The target is a TauD/TfdA family dioxygenase from Burkholderiales, and the sequence used here may cover just one domain of it. The site combines a helix near the N-terminus, a second helix midway along the chain, and neighboring strands and loops.

Target sequence: MSTSRKISEIAGELVSNGYVLLRRYLPCMRTDVALTKIGEIEAVDGLAVIQQLTPKKLLEATPNTYSGNFGMGEFPLHTDLAHWAKPPRYLALRCVKGRADVATLLYDGNTLIGELGINPLRMTVVQPRRPMKEEMPLLRLVERVEEVDVLRIRWDSIYIRPSTPISEKTFQRVIHFLSNVKPIEVVLLQPGDTLIIDNWRMLHGRSIVSIDANDRRVDRAYMRLIA

The binder is a 113-residue nanobody (VHH), numbered sequentially along its chain rather than by an antibody scheme.

Starting design: QVQLQESGGGLVQAGGSLRLSCAASGNIYSLQGMGWYRQAPGKEREFVAAITGSTRTYYADSVKGRFTISRDNAKNTVYLQMNSLKPEDTAVYYCASGGRKYWGQGTQVTVSS

Predicted complex (target, then binder):
């Protein structure tokens, strides 16, 4: 079992590729313990620090969630918490019970920027689709984060909406573009398989889940920093 | 789309130096991260070094202190300066930008004892 993946290698792969897959990473450890060896877990208001994800049929799913919109079907490409002013930087998905026929889908948002152009995407203003308790922020699909000198991409066809007719045009271009891409497929198969995703760069989704794969269990956590 | 072309590999004696180049064509934004990977015969591709669009660099522990990654955004080129080369550095070296599914030809580096 591989137990000595170097932290600098994880960070470097996230910079160059936007994601890193650690096969059977500390498979006997609890998710919170294993992830704290890689970096800092971020608490997100309204969510458990470690979230246990299982496939849910449409009728079993909580409304206003991805399961509530898509059930056992494919989850379209998105970034997590795109409707928040500051989405978490990193997303970790860690296999508890894997299925070979269910994949996490990945698509590099830098390719989206290259194809559609950075200026239209930076000029596209979006807002949360549903009212939030605080002021509804006006957000951009692509923005520069000055503190760390990177671009942040946010995308979600469910939880954000364009704020102006000009933004609507670009929003629809993104929908159309993503419907025609061939995403990378990553299967979390064995306990401890741990996928870390740059949530400001990579779009991710989930392939269709058959009824026989409904026992798939994946832990999710958000991470602020990869040391 | 971005096309990446590696060059600068060759045969060198242990303790020697090489400088690899990765010329990029197409639309590159200066904030985009770039990296180098390598694959020795019979082994999995492994991370070597990465650089952000600005000045932050990352290295695999096996090369830290010996290799230096740099970039010249005016030339759309990323470099890997490899010093104090060891036989275990022998591999095909690849550059990468973005989540690439397919890797190109790379450039062969062979370090003889």
């Amino acid at each position: 079992m591989s137990t000595s993946r170097k932290i600098s290698e994880i960070a470097g792969e996230l910079v160059s590729n936007g994601y890193v897959l650690l096969r059977r990473y500390l498979p006997c450890m609890r998710t919170d313990v294993a992830l704290t060896k890689i970096g800092e877990i971020e608490a997100v208001d309204g969510l458990a620090v470690i979230q246990q994800l299982t496939p849910k049929k449409l009728l079993e799913a909580t409304p206003n969630t991805y399961s509530g919109n898509f059930g056992m079907g494919e989850f379209p490409l998105h970034t997590d918490l795109a409707h928040w002013a500051k989405p978490p930087r990193y997303l970790a998905l860690r296999c508890v019970k894997g299925r070979a026929d269910v994949a996490t889908l990945l698509y590099d948002g830098n390719t989206l920027i290259g194809e559609l152009g950075i200026n239209p995407l930076r000029m596209t203003v979006v807002q949360p689709r549903r009212p939030m308790k605080e002021e509804m922020p006006l957000l951009r699909l692509v923005e520069r984060v000055e503190e760390v000198d990177v671009l942040r991409i946010r995308w979600d066809s469910i939880y954000i909406r364009p704020s102006t007719p000009i933004s609507e045009k670009t929003f629809q271009r993104v929908i159309h573009f993503l419907s025609n891409v061939k995403p990378i497929e990553v299967v979390l198969l064995q306990p401890g398989d741990t996928l870390i995703i740059d949530n400001w760069r990579m779009l991710h989704g989930r392939s269709i889940v058959s009824i026989d794969a409904n026992d798939r269990r994946v832990d999710r956590a958000y991470m602020r920093l990869i040391a | 789309q971005v096309q990446l072309q590696e060059s600068g590999g060759g045969l060198v004696q242990a303790g020697g130096s090489l400088r690899l180049s990765c010329a990029a064509s197409g639309n590159i934004y200066s904030l985009q991260g770039m990296g180098w990977y390598r694959q020795a015969p019979g082994k999995e591709r492994e991370f070597v070094a990465a650089i952000t669009g600005s000045t932050r660099t990352y290295y695999a522990d096996s090369v830290k202190g010996r290799f230096t990654i740099s970039r010249d955004n005016a030339k759309n080129t990323v470099y890997l300066q490899m010093n104090s080369l060891k036989p275990e550095d022998t591999a095909v070296y690849y550059c990468a930008s973005g989540g690439r599914k397919y890797w190109g030809q790379g450039t062969q580096v062979t370090v003889s004892s």

All structures and binding effects here are computed predictions, not experimental findings. Edits always refer to the binder, and each round is made from and compared with the best design so far.

## Round 1

The edits are Tyr29Met, Gly35Leu and Gly99Tyr. Tyr29 in CDR1 rests on target Ile118 and Leu151, Gly35 grazes target Ser16, and the backbone of Gly99 in CDR3 hydrogen-bonds to target Asp108. This set is flagged as probably far looser than the starting design and is dropped.

The nanobody docks differently: Met29 has no stable partner, Leu35 meets target Asp101, and Tyr99 hydrogen-bonds to target Glu185. The original fit may have no room for bulk at one or both glycines.

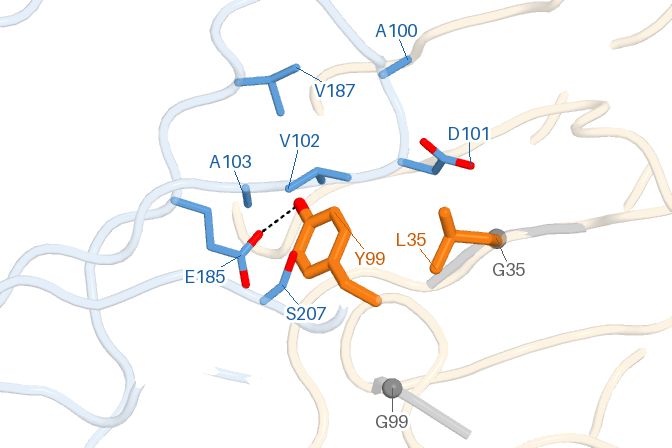
Gly99Tyr and Gly35Leu near target Asp101 and Glu185, with the old binder overlaid on the new pose, old side chains gray, new ones orange and target residues blue. Dashes in these pictures mark polar contacts in a single prediction; the text goes by what most predictions agree on, which may be fewer bonds.

## Round 2

Gln32Tyr changes a CDR1 residue that brushes target Asn110, and Thr52Leu a CDR2 residue lying against target Val15. The variant is predicted to bring no real gain or loss and is not kept.

Tyr32 reaches target Leu151, Leu52 spans target Val15 and Val150, and binder Tyr29 picks up target Ile113. These extra nonpolar contacts look suitable, yet yield no clear benefit.

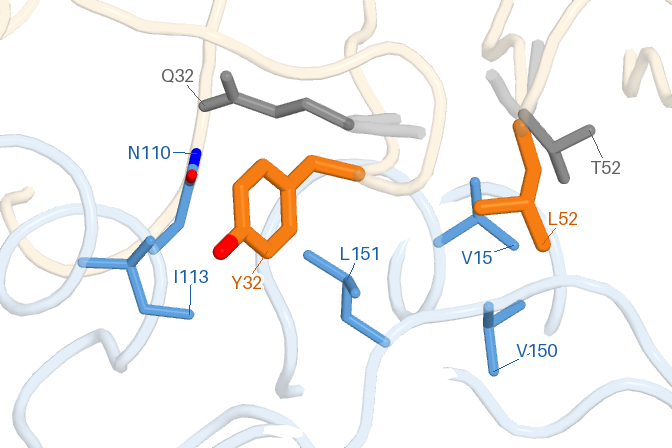
Gln32Tyr and Thr52Leu with target Val15, Val150 and Leu151.

## Round 3

Leu31Glu, Ala50Pro and Ser54Thr come together. Leu31 in CDR1 contacts target Asp149 and Leu151. In CDR2, Ala50 sits on target Gly12 and Val15, and Ser54 on target Asp149. As modeled, the edits appear to impair binding severely, and they are discarded.

No reliable docking emerges. Glu31 could be repelled by target Asp149, and Pro50 could distort its strand, but neither effect is isolated.

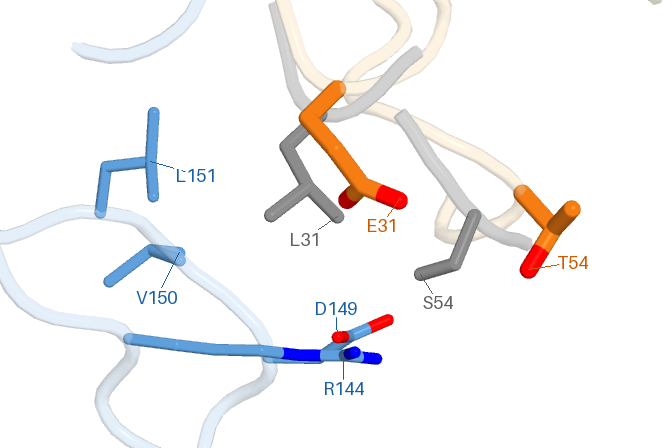
Leu31Glu and Ser54Thr, overlaid on the earlier pose, near target Asp149 and Leu151.

## Round 4

The edits are Gly33Ala, Tyr58Arg and Ser97Asp. Gly33 in CDR1 skims target Val15 and Ser16, Tyr58 in CDR2 covers target Ala11, Gly12 and Val15, and Ser97 in CDR3 lightly touches target Ser16. Together they make the binder's predicted binding much worse, so none is kept.

The complex has no dependable arrangement. All three positions face the target's N-terminal helix, where added bulk or charge may be hard to accommodate.

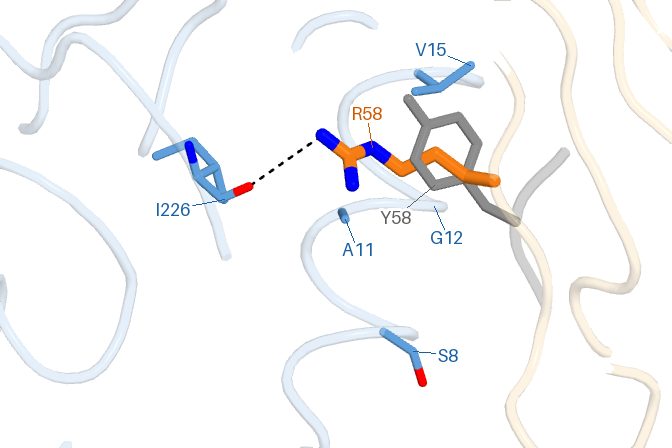
Tyr58Arg beside target Ala11, Gly12 and Val15.

## Round 5

Gln32Tyr and Thr52Leu return with Lys101Gln. Gln32 brushes target Asn110, Thr52 contacts target Val15, and Lys101 in CDR3 has no lasting partner. This combination is probably tighter than the starting design, and all three edits carry forward.

Tyr32 lies against target Asn110 and hydrogen-bonds to its backbone, Leu52 bridges target Val15 and Val150, and Gln101 meets target Ile184. Only Lys101Gln separates this from round 2, so it makes the difference in this background. A neutral side chain may settle more easily beside that isoleucine.

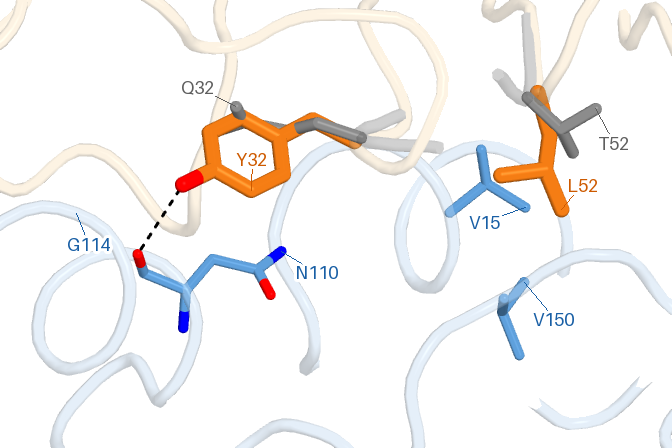
Gln32Tyr and Thr52Leu with target Val15, Asn110 and Val150.

## Round 6

The edits are Ser30Ala, Tyr58Lys and Arg100Gly. Ser30 in CDR1 has no steady contact, Tyr58 covers target Ala11, Gly12 and Val15, and Arg100 in CDR3 just reaches target Asn17. The variant is expected to bind far worse and is dropped.

Its placement on the target is unresolved. Position 58 has the most contact to lose, but the edits cannot be separated here.

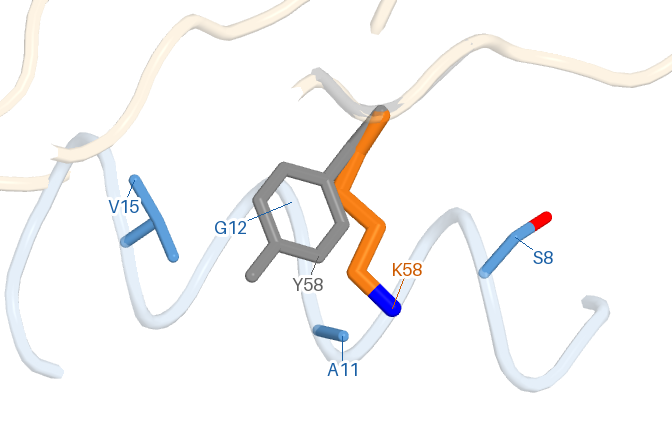
Tyr58Lys, overlaid on the earlier pose, by target Ala11, Gly12 and Val15.

## Round 7

Ser30Ala and Tyr58Lys are tried with Arg100 retained. Ser30 again has no regular partner, while Tyr58 lies on the target's N-terminal helix. The modeled pair appears to weaken binding greatly and is set aside.

Docking is again uncertain, so the loss in round 6 does not require Arg100Gly. Giving up the ring's packing may be costly in this particular background, though Ser30Ala could contribute.

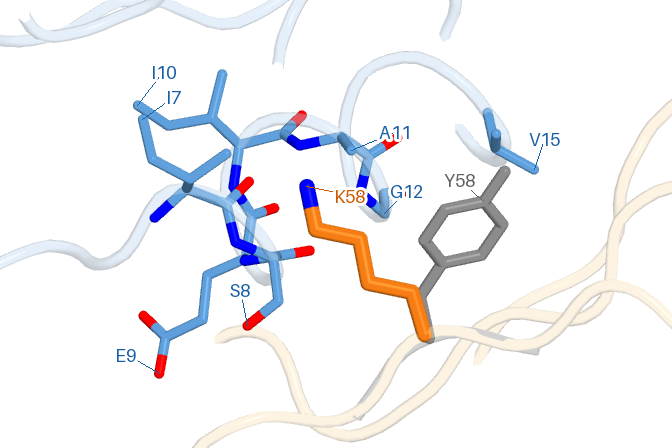
Tyr58Lys, overlaid on the earlier pose, along target Ile7 to Gly12 and Val15.

## Round 8

Leu31Tyr, Ala50Tyr and Arg56Phe introduce aromatic rings. Leu31 contacts target Asp149 and Leu151, and Ala50 target Gly12 and Val15. Arg56 in CDR2 leans on target Val148 and hydrogen-bonds to its backbone. Predicted binding falls sharply, and the edits are rejected.

No trustworthy pose results. Tyr50 may be too large to fit against the helix, and phenylalanine cannot supply the arginine's hydrogen bond.

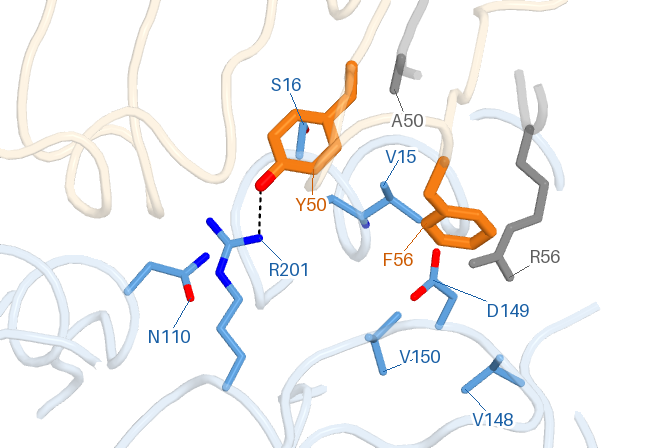
Ala50Tyr and Arg56Phe near target Val15, Ser16 and Val148.

## Round 9

The edits are Gly33Leu, Gly98Arg and Arg100Tyr. The old residues make only glancing contacts: Gly33 with target Val15 and Ser16, Gly98 in CDR3 with target Ser16, Asp108 and Arg201, and Arg100 with target Asn17. The set is flagged as probably much looser than the best design so far and is not kept.

The nanobody finds no settled position. A glycine with little contact may still be needed for close approach, and Arg98 could also be repelled by target Arg201.

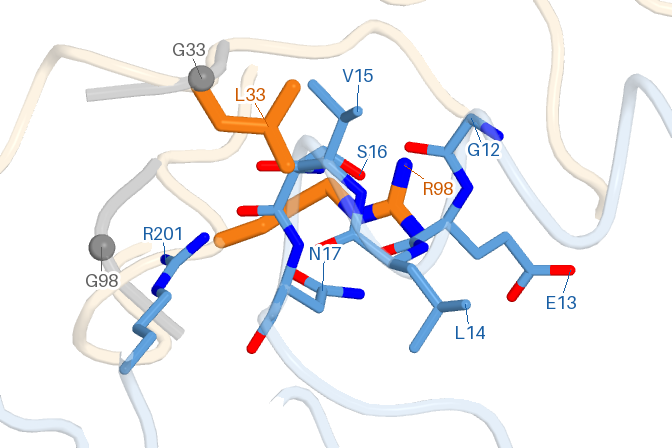
Gly98Arg and Gly33Leu, overlaid on the earlier pose, near target Ser16 and Arg201.

## Round 10

Tyr32Pro, Leu52Arg and Arg56Asn are combined. Tyr32 and Arg56 hydrogen-bond to the target backbone at Asn110 and Val148 respectively, and Leu52 contacts target Val15 and Val150. This variant is dropped, with far worse predicted binding.

Pro32 still touches target Asn110 and Asn56 grazes target Val148, but both hydrogen bonds are gone. Arg52 keeps the valine contacts while bringing positive charge near target Arg89, and binder Leu31 loses target Leu151. Lost bonds and repulsion plausibly add up.

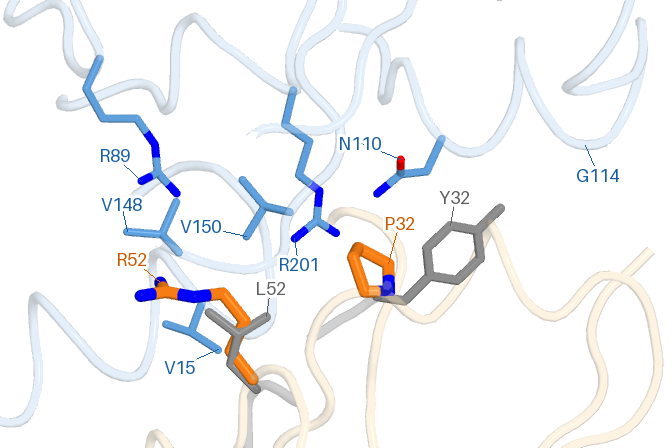
Tyr32Pro and Leu52Arg with target Arg89, Asn110 and Val150.

## Round 11

The edits are Ile28Pro, Ser30Ala and Arg100Gly. Neither Ile28 nor Ser30 in CDR1 holds a target contact, and Arg100 only skims target Asn17. In the model they appear to enhance binding, and all three carry forward.

The new residues add no direct contact, but others shift. Binder Asn27 gains target Gly114, and Tyr29 gains target Ile113 and Gly114. Binder Leu31, Tyr37 and Phe47 lose their packing against target Leu151, Glu13 and Glu9 respectively. Proline may shape CDR1 to suit the second helix, although no edit can be credited alone.

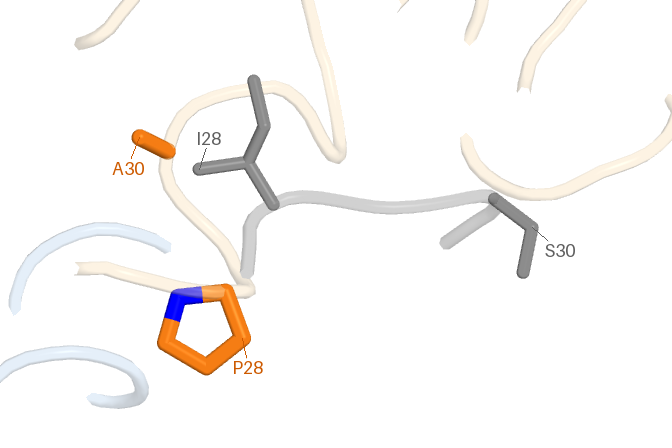
Ile28Pro and Ser30Ala, with no target residue close enough to be drawn.

## Round 12

Tyr29Asp comes with Tyr102Glu. Tyr29 now spreads across target Ile113, Gly114, Ile118 and Leu151, while Tyr102 in CDR3 brushes target Thr111. The pair is predicted to make the binder far weaker and is discarded.

Asp29 retains only target Ile118, and Glu102 has no stable partner. The framework gains contact with target Glu9 and Glu13, but binder Tyr32 and Gly33 lose hydrogen bonds they had formed to target Leu151 and Arg201. A short, charged side chain probably covers the nonpolar patch at position 29 poorly.

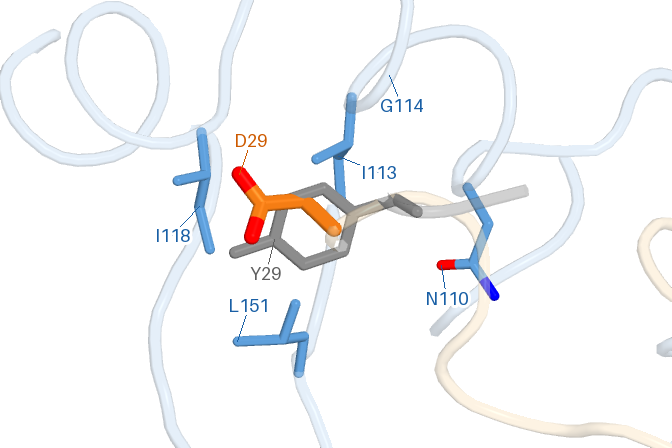
Tyr29Asp facing target Ile113, Gly114, Ile118 and Leu151.

## Round 13

The edits are Leu52Phe, Tyr59Leu and Gly98Leu. Leu52 rests on target Val15 and Val150, Tyr59 in CDR2 has no persistent contact at this stage, and Gly98 grazes target Asp108, Thr111 and Ile184. The result is probably far looser than the best design so far, which stands.

The model gives no dependable complex. Crowding at position 52 or 98 is a possible cause.

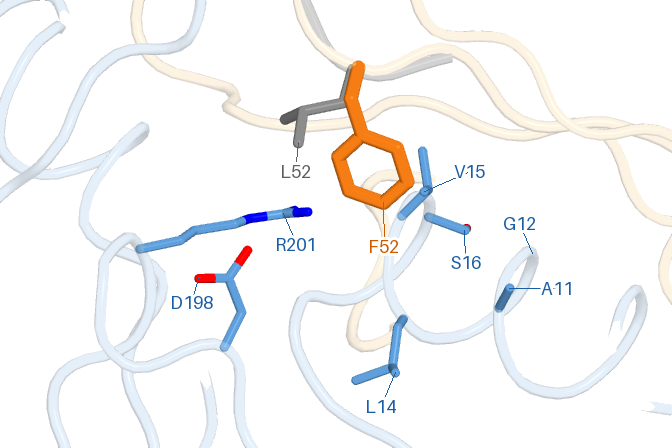
Leu52Phe, overlaid on the earlier pose, near target Val15 and Arg201.

## Round 14

Thr55Lys, Tyr58His and Gly100His are made together. Thr55 in CDR2 and Gly100 lightly touch target Asp149 and Asn17 respectively, and Tyr58 covers target Ala11, Gly12 and Val15. The variant is expected to bind much worse and is dropped.

No clear binding mode remains, and the earlier contacts do not reveal which edit is responsible.

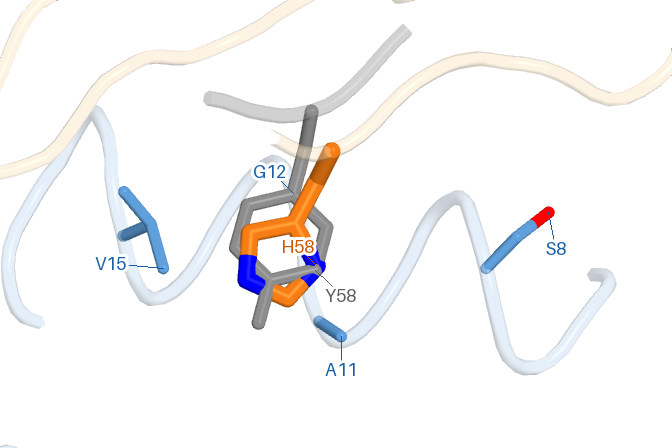
Tyr58His beside target Ala11, Gly12 and Val15.

## Round 15

Ser54Glu is paired with Tyr58Lys. Ser54 now only skims target Asp149, and Tyr58 still lies over target Ala11, Gly12 and Val15. The modeled pair appears to strengthen binding, and both edits carry forward.

Glu54 stays at the margin of target Asp149, Lys58 keeps the tyrosine's partners, and framework Asp61 regains a hydrogen bond to target Ser8. Lysine's hydrocarbon stem can apparently stand in for the ring. The contrast with rounds 6 and 7 suggests dependence on other residues, such as Glu54 or Pro28, but the contacts do not explain it.

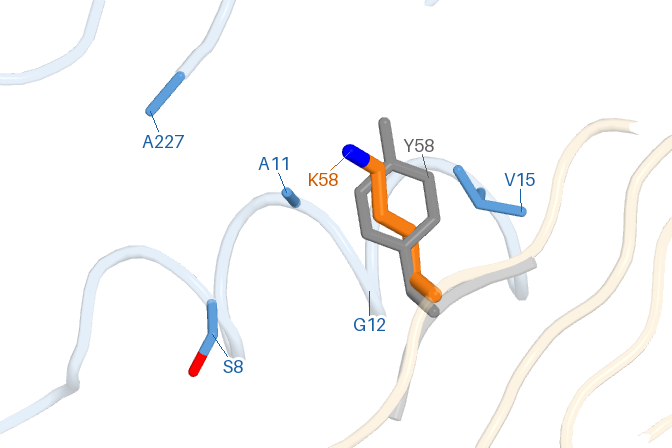
Tyr58Lys with target Ser8, Ala11, Gly12 and Val15.

## Round 16

The edits are Tyr29Arg and Gly35Val. Tyr29 sits on target Ile113, Gly114 and Ile118, and the backbone of Gly35 hydrogen-bonds to target Ser16. They make predicted binding far worse and are not kept.

The docking is unreliable. Arginine may suit the nonpolar patch poorly, and valine's branched side chain may obstruct the approach to target Ser16.

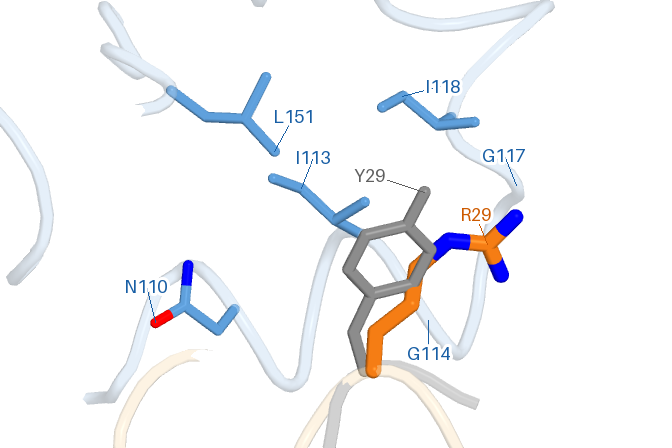
Tyr29Arg, overlaid on the earlier pose, near target Ile113, Gly114 and Ile118.

## The design and its interface

The best design overall comes from round 15 and carries Ile28Pro, Ser30Ala, Gln32Tyr, Thr52Leu, Ser54Glu, Tyr58Lys, Arg100Gly and Lys101Gln. It is predicted to bind far better than the start, and its interface is modeled with confidence.

Final design: QVQLQESGGGLVQAGGSLRLSCAASGNPYALYGMGWYRQAPGKEREFVAAILGETRTKYADSVKGRFTISRDNAKNTVYLQMNSLKPEDTAVYYCASGGGQYWGQGTQVTVSS

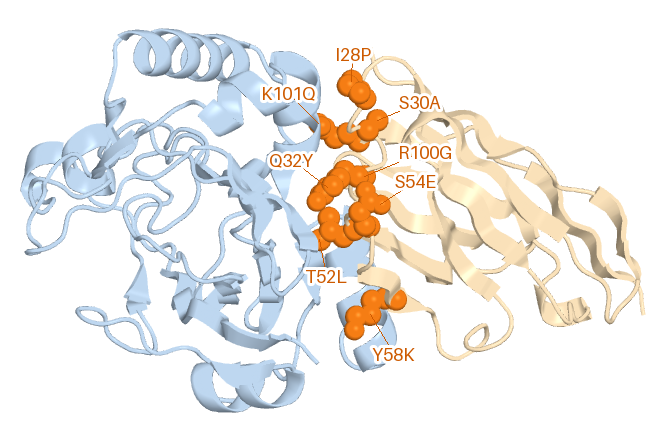
The whole final complex, with the target pale blue, the binder pale orange and side chains that differ from the start as orange spheres.

Against the target's N-terminal helix, the predictions favor a close fit with small residues at binder positions 33, 35 and 50. Binder Gly35 and Tyr37 hydrogen-bond to target Ser16, Phe47 and Ala50 lie along the helix, and Asp61 bonds to target Ser8. Position 58 covers target Ala11, Gly12 and Val15 with tyrosine or, in the right background, lysine.

On the second helix, they favor aromatic Tyr29 over target Ile113, Gly114 and Ile118, supported by binder Asn27 and Pro28. Nearby, binder Tyr32 combines packing with a hydrogen bond to the target Leu151 backbone, and aliphatic Leu52 contacts target Val150 and Arg201. In CDR3, the Gly99 backbone bonds to target Tyr19 and Asp108, while neutral Gln101 rests on target Ile184 and bonds to the target Lys182 backbone.

The predictions argue against replacing binder Gly33, Gly35, Ala50, Gly98 or Gly99, putting charge at position 29, or adding positive charge near target Arg89, which binder Arg56 already approaches. Each of these warnings rests on variants with several edits, so it applies more firmly to those combinations than to any single substitution.